# A nanobody against a Streptomyces RES family NAD+ phosphorylase

An arginine on a surface loop marked this site on a RES family NAD+ phosphorylase from Streptomyces, offering a charged tip, a long aliphatic stem and an accessible backbone. Every statement here about binding comes from computed structures and rankings, not from measurements.

Target: MTSNLPPRDPYELMDFPSVTWEDPQVAFRIHLADNEAAYFGDRGIYRFDAPHWLTGRQRYGTCYLAQSPVGAFLETLGEIRPLAAHLVNERVISELVPSEPFKIADLTDESVVGRYGIFGDLSAGDDYALTQEWGAALQQAGFQGVQYRASHHPQLNETSIALFGPAGVNRDLLKYLKDDGEPEPIYRSLLEEVRDRFDVEVIPAVAW

Starting nanobody: EVQLVESGGGLVQAGGSLRLSCVASGIDLYLSINAWYRQPPGNERDWVATIRGDSTNYADSVKGRFTVSRDNAKNTLYLQMNSLEPEDTATYYCWDDLLEIWGQGTLVTVSS

In silico complex, binder last:
């Protein structure tokens, strides 16, 4: 079985397949109500976060966005069993468009397989060290993010974007689809959809 | 009330061992990604270790000396620290990704 290799020198990746993410292409983010939607995390724990060796001024943050509300829910909460109601109630959903065009490296492009040392879906593994190294190499090659398959829910057949930016809140990079838009509570219809289609059921929290 | 509470810190001589604990209430730790960070005096908070399911990762400076683990029945995250060095002196924090909260920290002082 052939494993995906670490990324090559960023200069060898400048021709990597890409898409442009631009207004009015909407994306969705489920996040804690107390947090900004345009928060770019740098803790190094998620699949395309900056690797831990990248420190100081060059350490970027990553903001994760989905193609649909269902995709955002499944990526955030879809694998948690049992799913306690307070986890849902603490979160909101934001409908966002990019403030400027972003050049996104496309890990889902079929031409990537068999090239660059990639032999299968990079985003499918549980060892995030490899995907974080790839994210860093692509960021250094000039890409502003990566597009990847939502690997834990292949039946959804959707992609997600990991957008790179300065660590912290960046309101100038993402804007709400609606001019006076705000985060909204997770829709009741979304909860019904994930229950019905993906067997994700919210249960009352147990007091500790 | 949801919270994380670290304990087990203290004064130890170089070469010694300590086990830190982080007890969670309001969430089951096995559902989330947990991490240990440390903040040396006068410095920024540095990543130490992450546990996700059965997968663990460590900072190079602690690899082979520190072990992160979880006891799901006790809803407790552990950091076993062996072969301690003065450079390990720091306040140690646990972190949970679903809640995006820190514990209050527990101070570890390693004397030479």
């Amino acid at each position: 079985m052939t494993s995906n290799l670490p990324p090559r020198d960023p200069y060898e990746l400048m021709d990597f397949p890409s898409v442009t993410w631009e207004d009015p292409q909407v994306a969705f983010r489920i996040h804690l109500a107390d947090n900004e939607a345009a928060y770019f995390g740098d803790r190094g724990i998620y699949r395309f976060d900056a690797p831990h060796w990248l420190t100081g001024r060059q350490r970027y943050g990553t903001c994760y966005l989905a193609q649909s509300p269902v995709g955002a829910f499944l990526e955030t909460l879809g694998e948690i069993r049992p799913l306690a109601a307070h986890l849902v109630n603490e979160r909101v959903i934001s409908e966002l468009v990019p403030s400027e065009p972003f050049k996104i490296a496309d890990l889902t492009d079929e031409s990537v397989v068999g090239r660059y040392g990639i032999f299968g879906d990079l985003s499918a593994g549980d060892d995030y060290a490899l995907t974080q190294e790839w994210g860093a190499a692509l960021q250094q090659a000039g890409f502003q993010g990566v597009q990847y398959r939502a690997s834990h829910h292949p039946q959804l057949n959707e992609t997600s974007i990991a957008l790179f930016g300065p660590a912290g809140v960046n309101r100038d990079l993402l804007k709400y689809l609606k001019d006076d838009g705000e985060p909204e509570p997770i829709y009741r219809s979304l909860l019904e959809e994930v229950r019905d289609r993906f067997d994700v059921e919210v249960i009352p929290a147990v007091a500790w | 009330e949801v919270q994380l509470v670290e304990s087990g810190g203290g004064l130890v001589q170089a070469g010694g061992s300590l086990r830190l604990s982080c007890v969670a209430s309001g969430i089951d730790l096995y559902l989330s990604i947990n991490a240990w960070y440390r903040q040396p005096p006068g410095n920024e908070r540095d990543w130490v270790a992450t546990i996700r399911g059965d997968s663990t990762n460590y900072a190079d400076s602690v690899k082979g000396r520190f072990t992160v683990s979880r006891d799901n029945a006790k809803n407790t995250l552990y950091l076993q620290m062996n072969s301690l060095e003065p450079e390990d002196t720091a306040t140690y924090y646990c972190w949970d990704d679903l809640l995006e909260i820190w514990g209050q920290g527990t101070l570890v002082t390693v004397s030479s």

Residues were numbered sequentially along each chain, without an antibody numbering scheme. The arginine was target R43. In the starting model, binder Y37 hydrogen-bonded to its backbone, and binder W95 and W102 packed against it. Target I45 and Y46 shared its loop, while target I80 and L87 offered further hydrophobic surface. Each variant carried substitutions in the nanobody and was compared with the incumbent, the best design up to that point.

## The CDR loops around target I45 and I80

D54R reversed the charge of a CDR2 residue that had no consistent contact with the target. The ranking was essentially unchanged. The arginine found no partner either, and the starting design remained the incumbent.

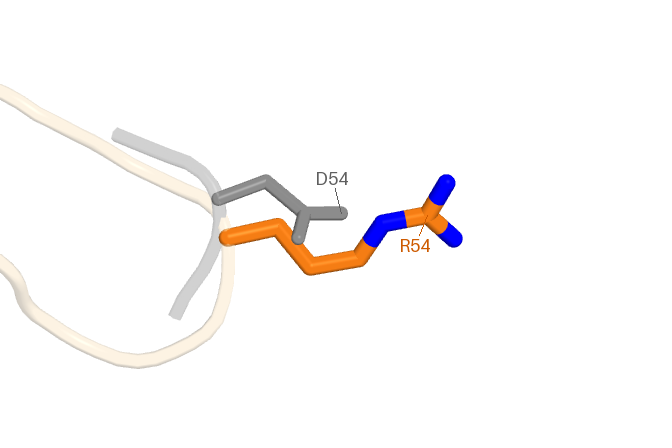
Close-up of D54R, with the old side chain gray, the new one orange and no target residue (otherwise blue) near enough to draw. These views use one predicted model apiece and draw its polar contacts as dashes; the discussion ignores those that don't recur across predictions.

L29F and L31N in CDR1 came together with W95M in CDR3. L29 had made no lasting contact, L31 had packed against target I80, and W95 against target R43 and I45. Predicted binding was stronger, and this variant became the incumbent. F29 stayed off the target, N31 kept I80 and added a hydrogen bond to the target E79 backbone, and M95 rested on R43. Binder D97 gained a salt bridge with R43, while binder I33 lost its packing on I45. Either new polar interaction might have helped, but this variant could not apportion the credit.

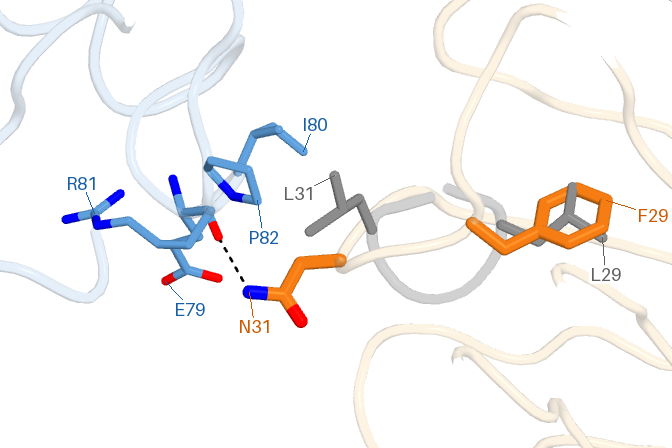
L31N and L29F beside target E79, I80, R81 and P82.

N31S, I33Q and L98V altered N31, which met target E79 and I80; I33, which lay against target Y46; and L98, which packed on target I80 and L87. Predicted affinity decreased sharply. S31 only grazed E79, Q33 packed on target I45 and hydrogen-bonded to its backbone, and V98 kept the leucine's partners. Binder M95 lost target R43. Shorter or more polar side chains may have covered this hydrophobic surface less well, though no single substitution could be blamed.

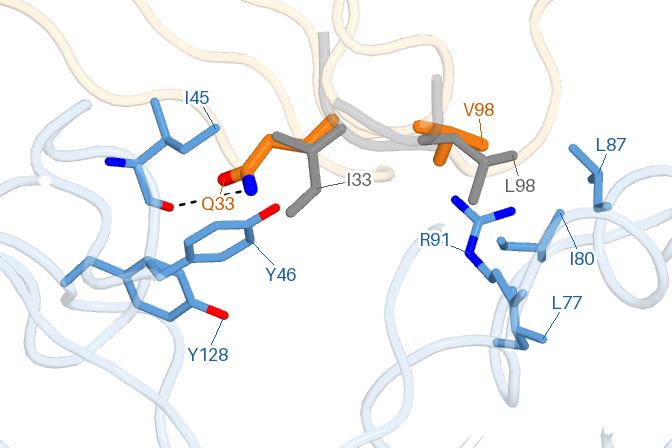
L98V and I33Q among target I45, Y46, I80, L87 and R91.

N57D placed a negative charge in CDR2, where the asparagine had brushed target D126 and Y128. The variant ranked higher and took over as incumbent. D57 touched only Y128, and lightly, while binder I33 regained target I45. A small shift in how the nanobody sat was possible, but the aspartate's own contacts did not explain the gain.

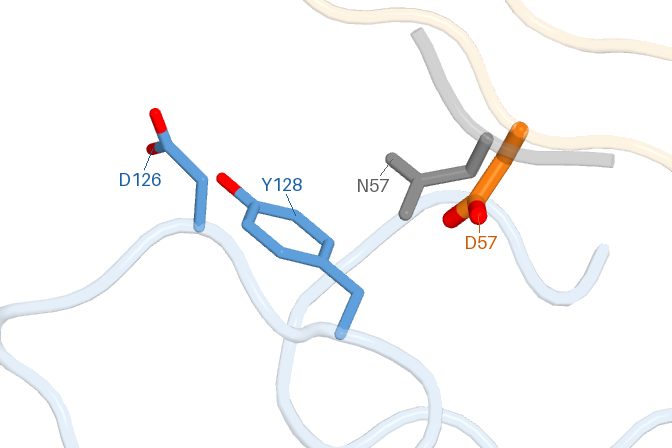
N57D near target D126 and Y128.

## CDR3 at target R43, and the CDR2 edge

D97L replaced the CDR3 aspartate that formed a salt bridge with target R43, hydrogen-bonded to target Y46 and packed against both Y46 and I45. The modelled interface deteriorated severely. The complex could no longer be placed with confidence. Leucine probably put nonpolar bulk against groups that needed a polar partner or water.

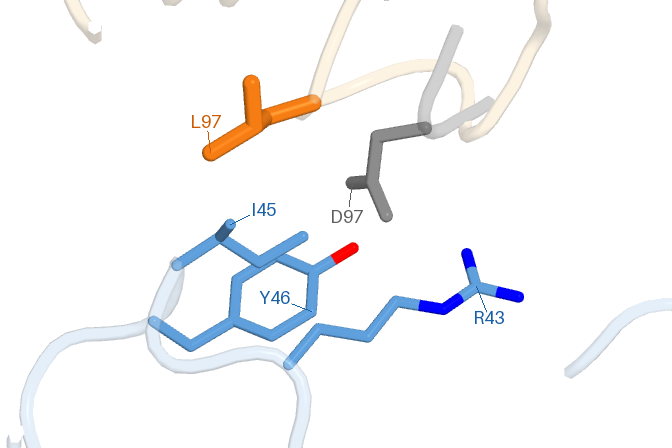
D97L with target R43, I45 and Y46.

D97S exchanged the same aspartate, with its links to target R43 and Y46, for a small hydroxyl side chain. Predicted affinity held about level, and the incumbent stayed. S97 made only faint contact with I45 and Y46, and binder R52 moved its hydrogen bond from the backbone of target I45 to that of D126. The salt bridge therefore seemed dispensable, suggesting that leucine had suffered from its bulk or hydrophobicity more than from the missing charge.

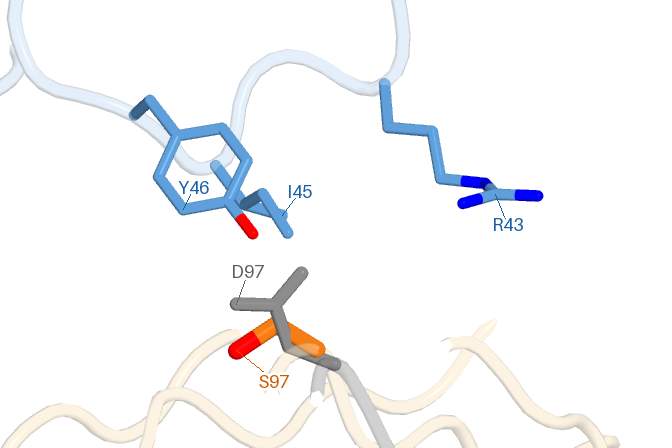
D97S with target R43, I45 and Y46.

D57E lengthened the CDR2 acid that had just reached target Y128. It ranked alongside the incumbent without displacing it. E57 skimmed target Y128 and A129, so this marginal position apparently accepted either acid.

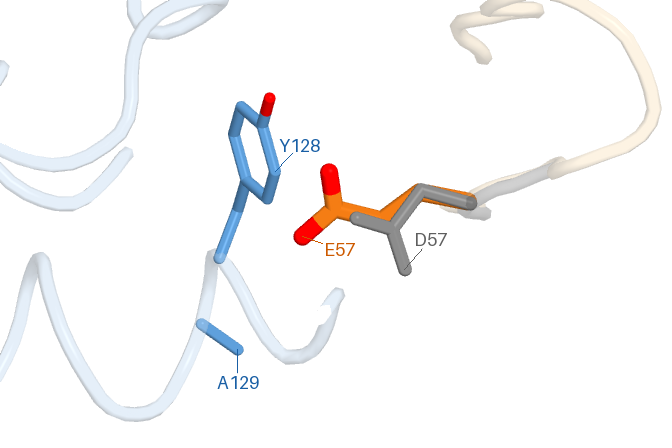
D57E near target Y128 and A129.

M95W restored the original CDR3 tryptophan where methionine now packed against target R43 and I45. Predicted binding was weaker. W95 reached both residues, but binder D97 lost its salt bridge and its packing on I45, and binder R52 again switched to target D126. Since D97S had tolerated similar changes, the rigid ring itself probably fitted less well than flexible methionine. This supported a contribution from W95M to the earlier gain.

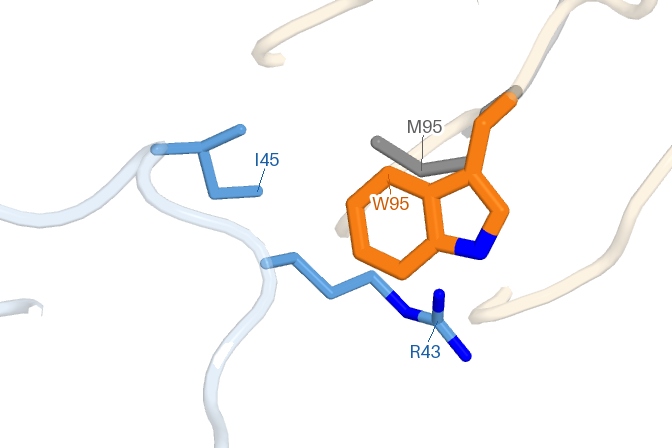
M95W against target R43 and I45.

## The CDR1 and CDR2 flanks

G26Y and Y30E in CDR1 were combined with D54R. Of the old residues, only Y30 had touched the target, lightly, at I80 and P82. The ranking showed no clear change, and the incumbent was kept. Y26 packed against target L87, and binder D28 gained contact with L87 and a hydrogen bond to target H86. E30 and R54 had no regular partners. The added contacts evidently brought no net benefit in this combination.

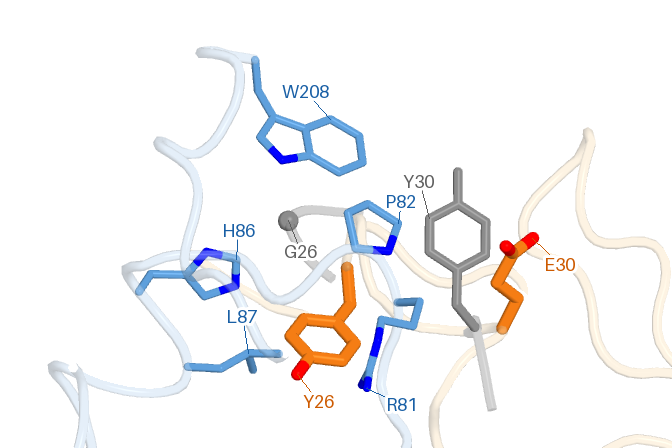
Y30E and G26Y near target R81, P82, H86 and L87.

Y30E and D54R were next paired with S32E, at a CDR1 serine that, like Y30, had grazed target I80. This set was expected to reduce affinity greatly. None of the new side chains held a contact, and binder M95 lost target I45, although binder N31 gained a hydrogen bond to the target R81 backbone. S32E was the main suspect, because the other two had been tolerated alongside G26Y. A larger, charged residue near I80 may have disturbed the loop.

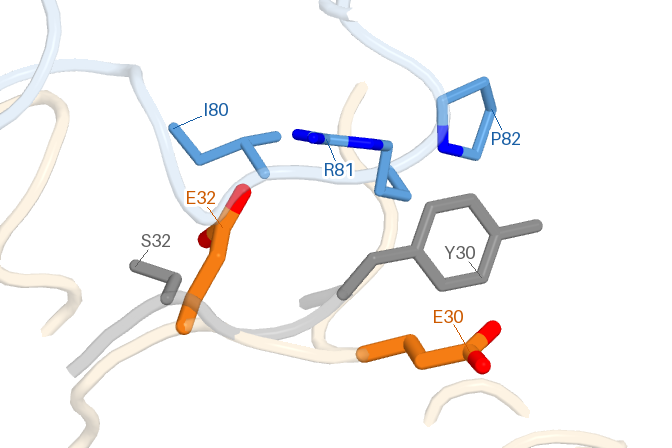
Y30E and S32E near target I80, R81 and P82.

R52K changed the CDR2 arginine that hydrogen-bonded to the target I45 backbone and packed against target Y128. The variant ranked lower. K52 instead formed hydrogen bonds with target Y128 and H152. Charge alone seemed insufficient, perhaps because arginine's flat guanidinium group could both lie against a ring and reach a backbone carbonyl.

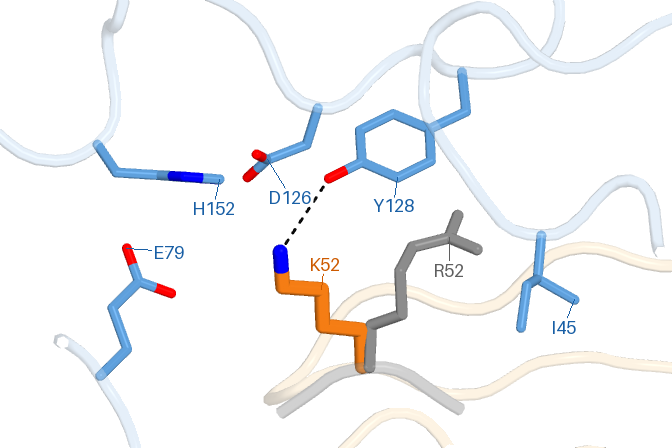
R52K among target I45, E79, D126, Y128 and H152.

## Polar contacts with target N35, I45 and Y46

Y30F, R52V and D97W together removed a hydroxyl near target I80 and P82, the arginine spanning target I45 and Y128, and the aspartate serving target R43 and Y46. Predicted affinity fell steeply. No reliable binding arrangement emerged. The result matched the single substitutions R52K and D97L, although the individual effects could not be separated.

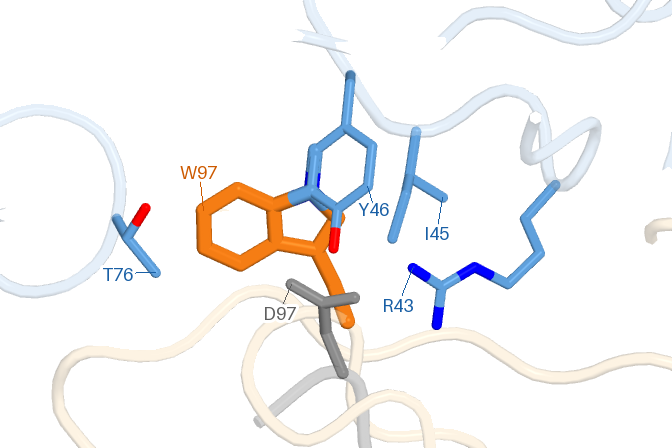
D97W with target R43, I45, Y46 and T76.

S32A, D97L and E100A affected the serine near target I80, the aspartate at target R43, and a CDR3 glutamate that packed on target L32 and hydrogen-bonded to target N35. The variant ranked far lower. Its position on the target was uncertain. D97L had done as much alone, so little could be learned about either alanine.

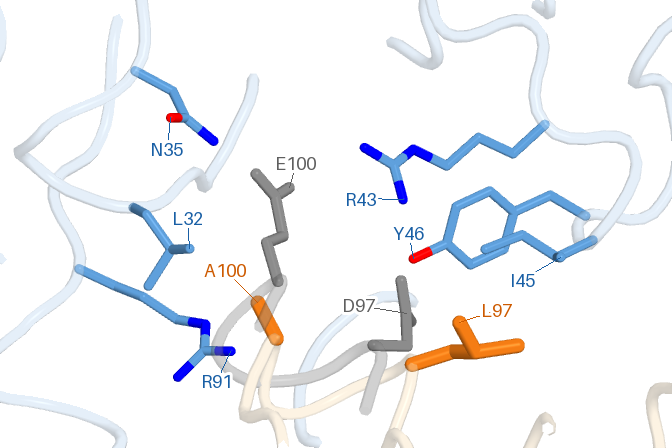
D97L and E100A with target L32, N35, R43, I45, Y46 and R91.

E100L tested that glutamate alone, giving its partners, target L32 and N35, a purely nonpolar neighbor. Predicted binding was much weaker. L100 still packed against L32, but the N35 hydrogen bond was gone, and binder I33 and M95 both lost target I45. Glutamate's polar tip probably helped hold CDR3 in place, with effects across the interface.

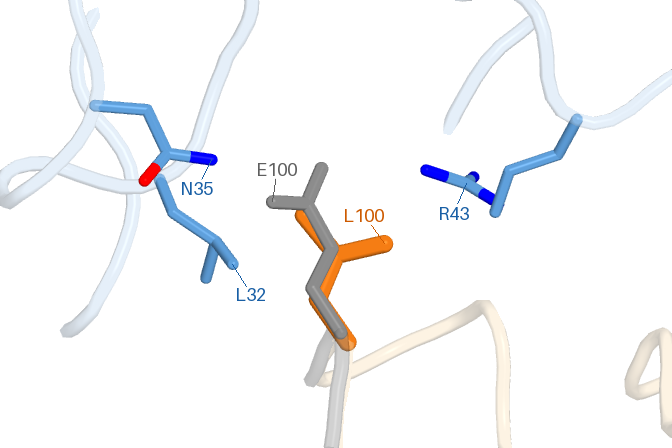
E100L beside target L32, N35 and R43.

## The rim near target L87, and the CDR2 turn

G26Y and Y30E returned, this time with L99M in CDR3. G26 had been out of contact, Y30 had brushed target I80 and P82, and L99 had brushed target L32 and E90. The modelled interface improved, making this variant the incumbent. Y26 and E30 made no stable contacts, while M99 added a light touch on target L87. Binder D28 again engaged target H86 and L87, and binder W102 packed on target R43. Because the same CDR1 pair had been neutral with D54R, L99M plausibly contributed, but it was never tested alone.

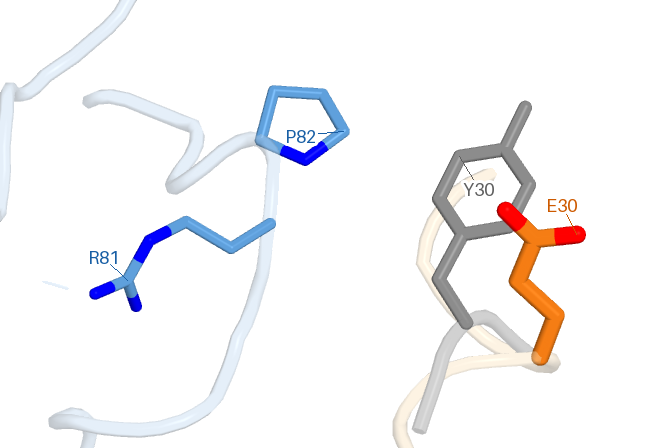
Y30E near target R81 and P82.

G53S added a side chain at a CDR2 glycine that had no persistent target contact. Predicted affinity was about the same, and the substitution was not kept. S53 also stayed clear of the target. Binder D54 came near the like-charged target D126, with no evident net cost.

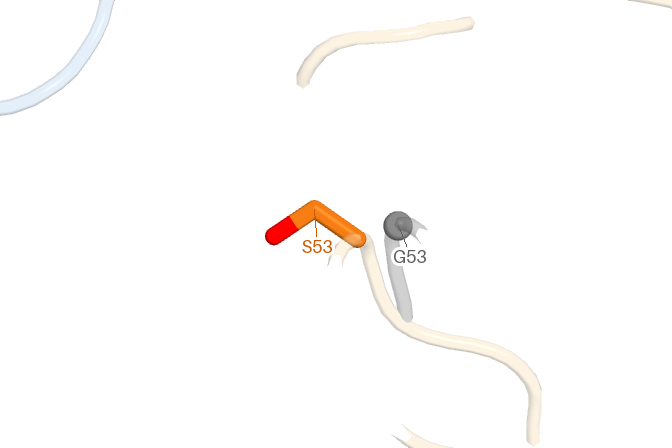
Close-up of G53S, with no target residue near enough to draw.

## What the target wants from a binder

The best design carried G26Y, L29F, Y30E, L31N, N57D, W95M and L99M. It ranked far above the start, and its interface was predicted with confidence.

Final nanobody: EVQLVESGGGLVQAGGSLRLSCVASYIDFENSINAWYRQPPGNERDWVATIRGDSTDYADSVKGRFTVSRDNAKNTLYLQMNSLEPEDTATYYCMDDLMEIWGQGTLVTVSS

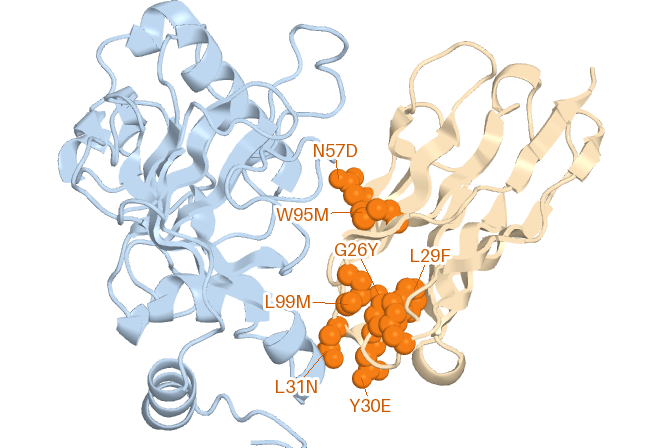
The whole final complex, with the target pale blue, the binder pale orange and side chains that differ from the start as orange spheres.

The predictions favored a close fit around target R43, I45 and Y46, with flexible methionine at binder position 95 and a small polar residue, aspartate or serine, at 97. They preferred arginine at binder 52, between target I45 and Y128, and glutamate at binder 100, which served both target L32 and N35.

Binder N31, I33 and L98 covered target I80, I45 and L87, with the L98 backbone hydrogen-bonding to target R91, though these positions were only changed in groups. Binder D28 reached target H86 and L87. In the framework, binder Y37 and W102 met target R43, and W47 met target H52. At the edge, either acid suited binder 57, while 53 and 54 tolerated the substitutions tried.

The models argued against hydrophobic bulk at binder 97, leucine at 100, tryptophan at 95, lysine at 52 and, less certainly, glutamate at 32.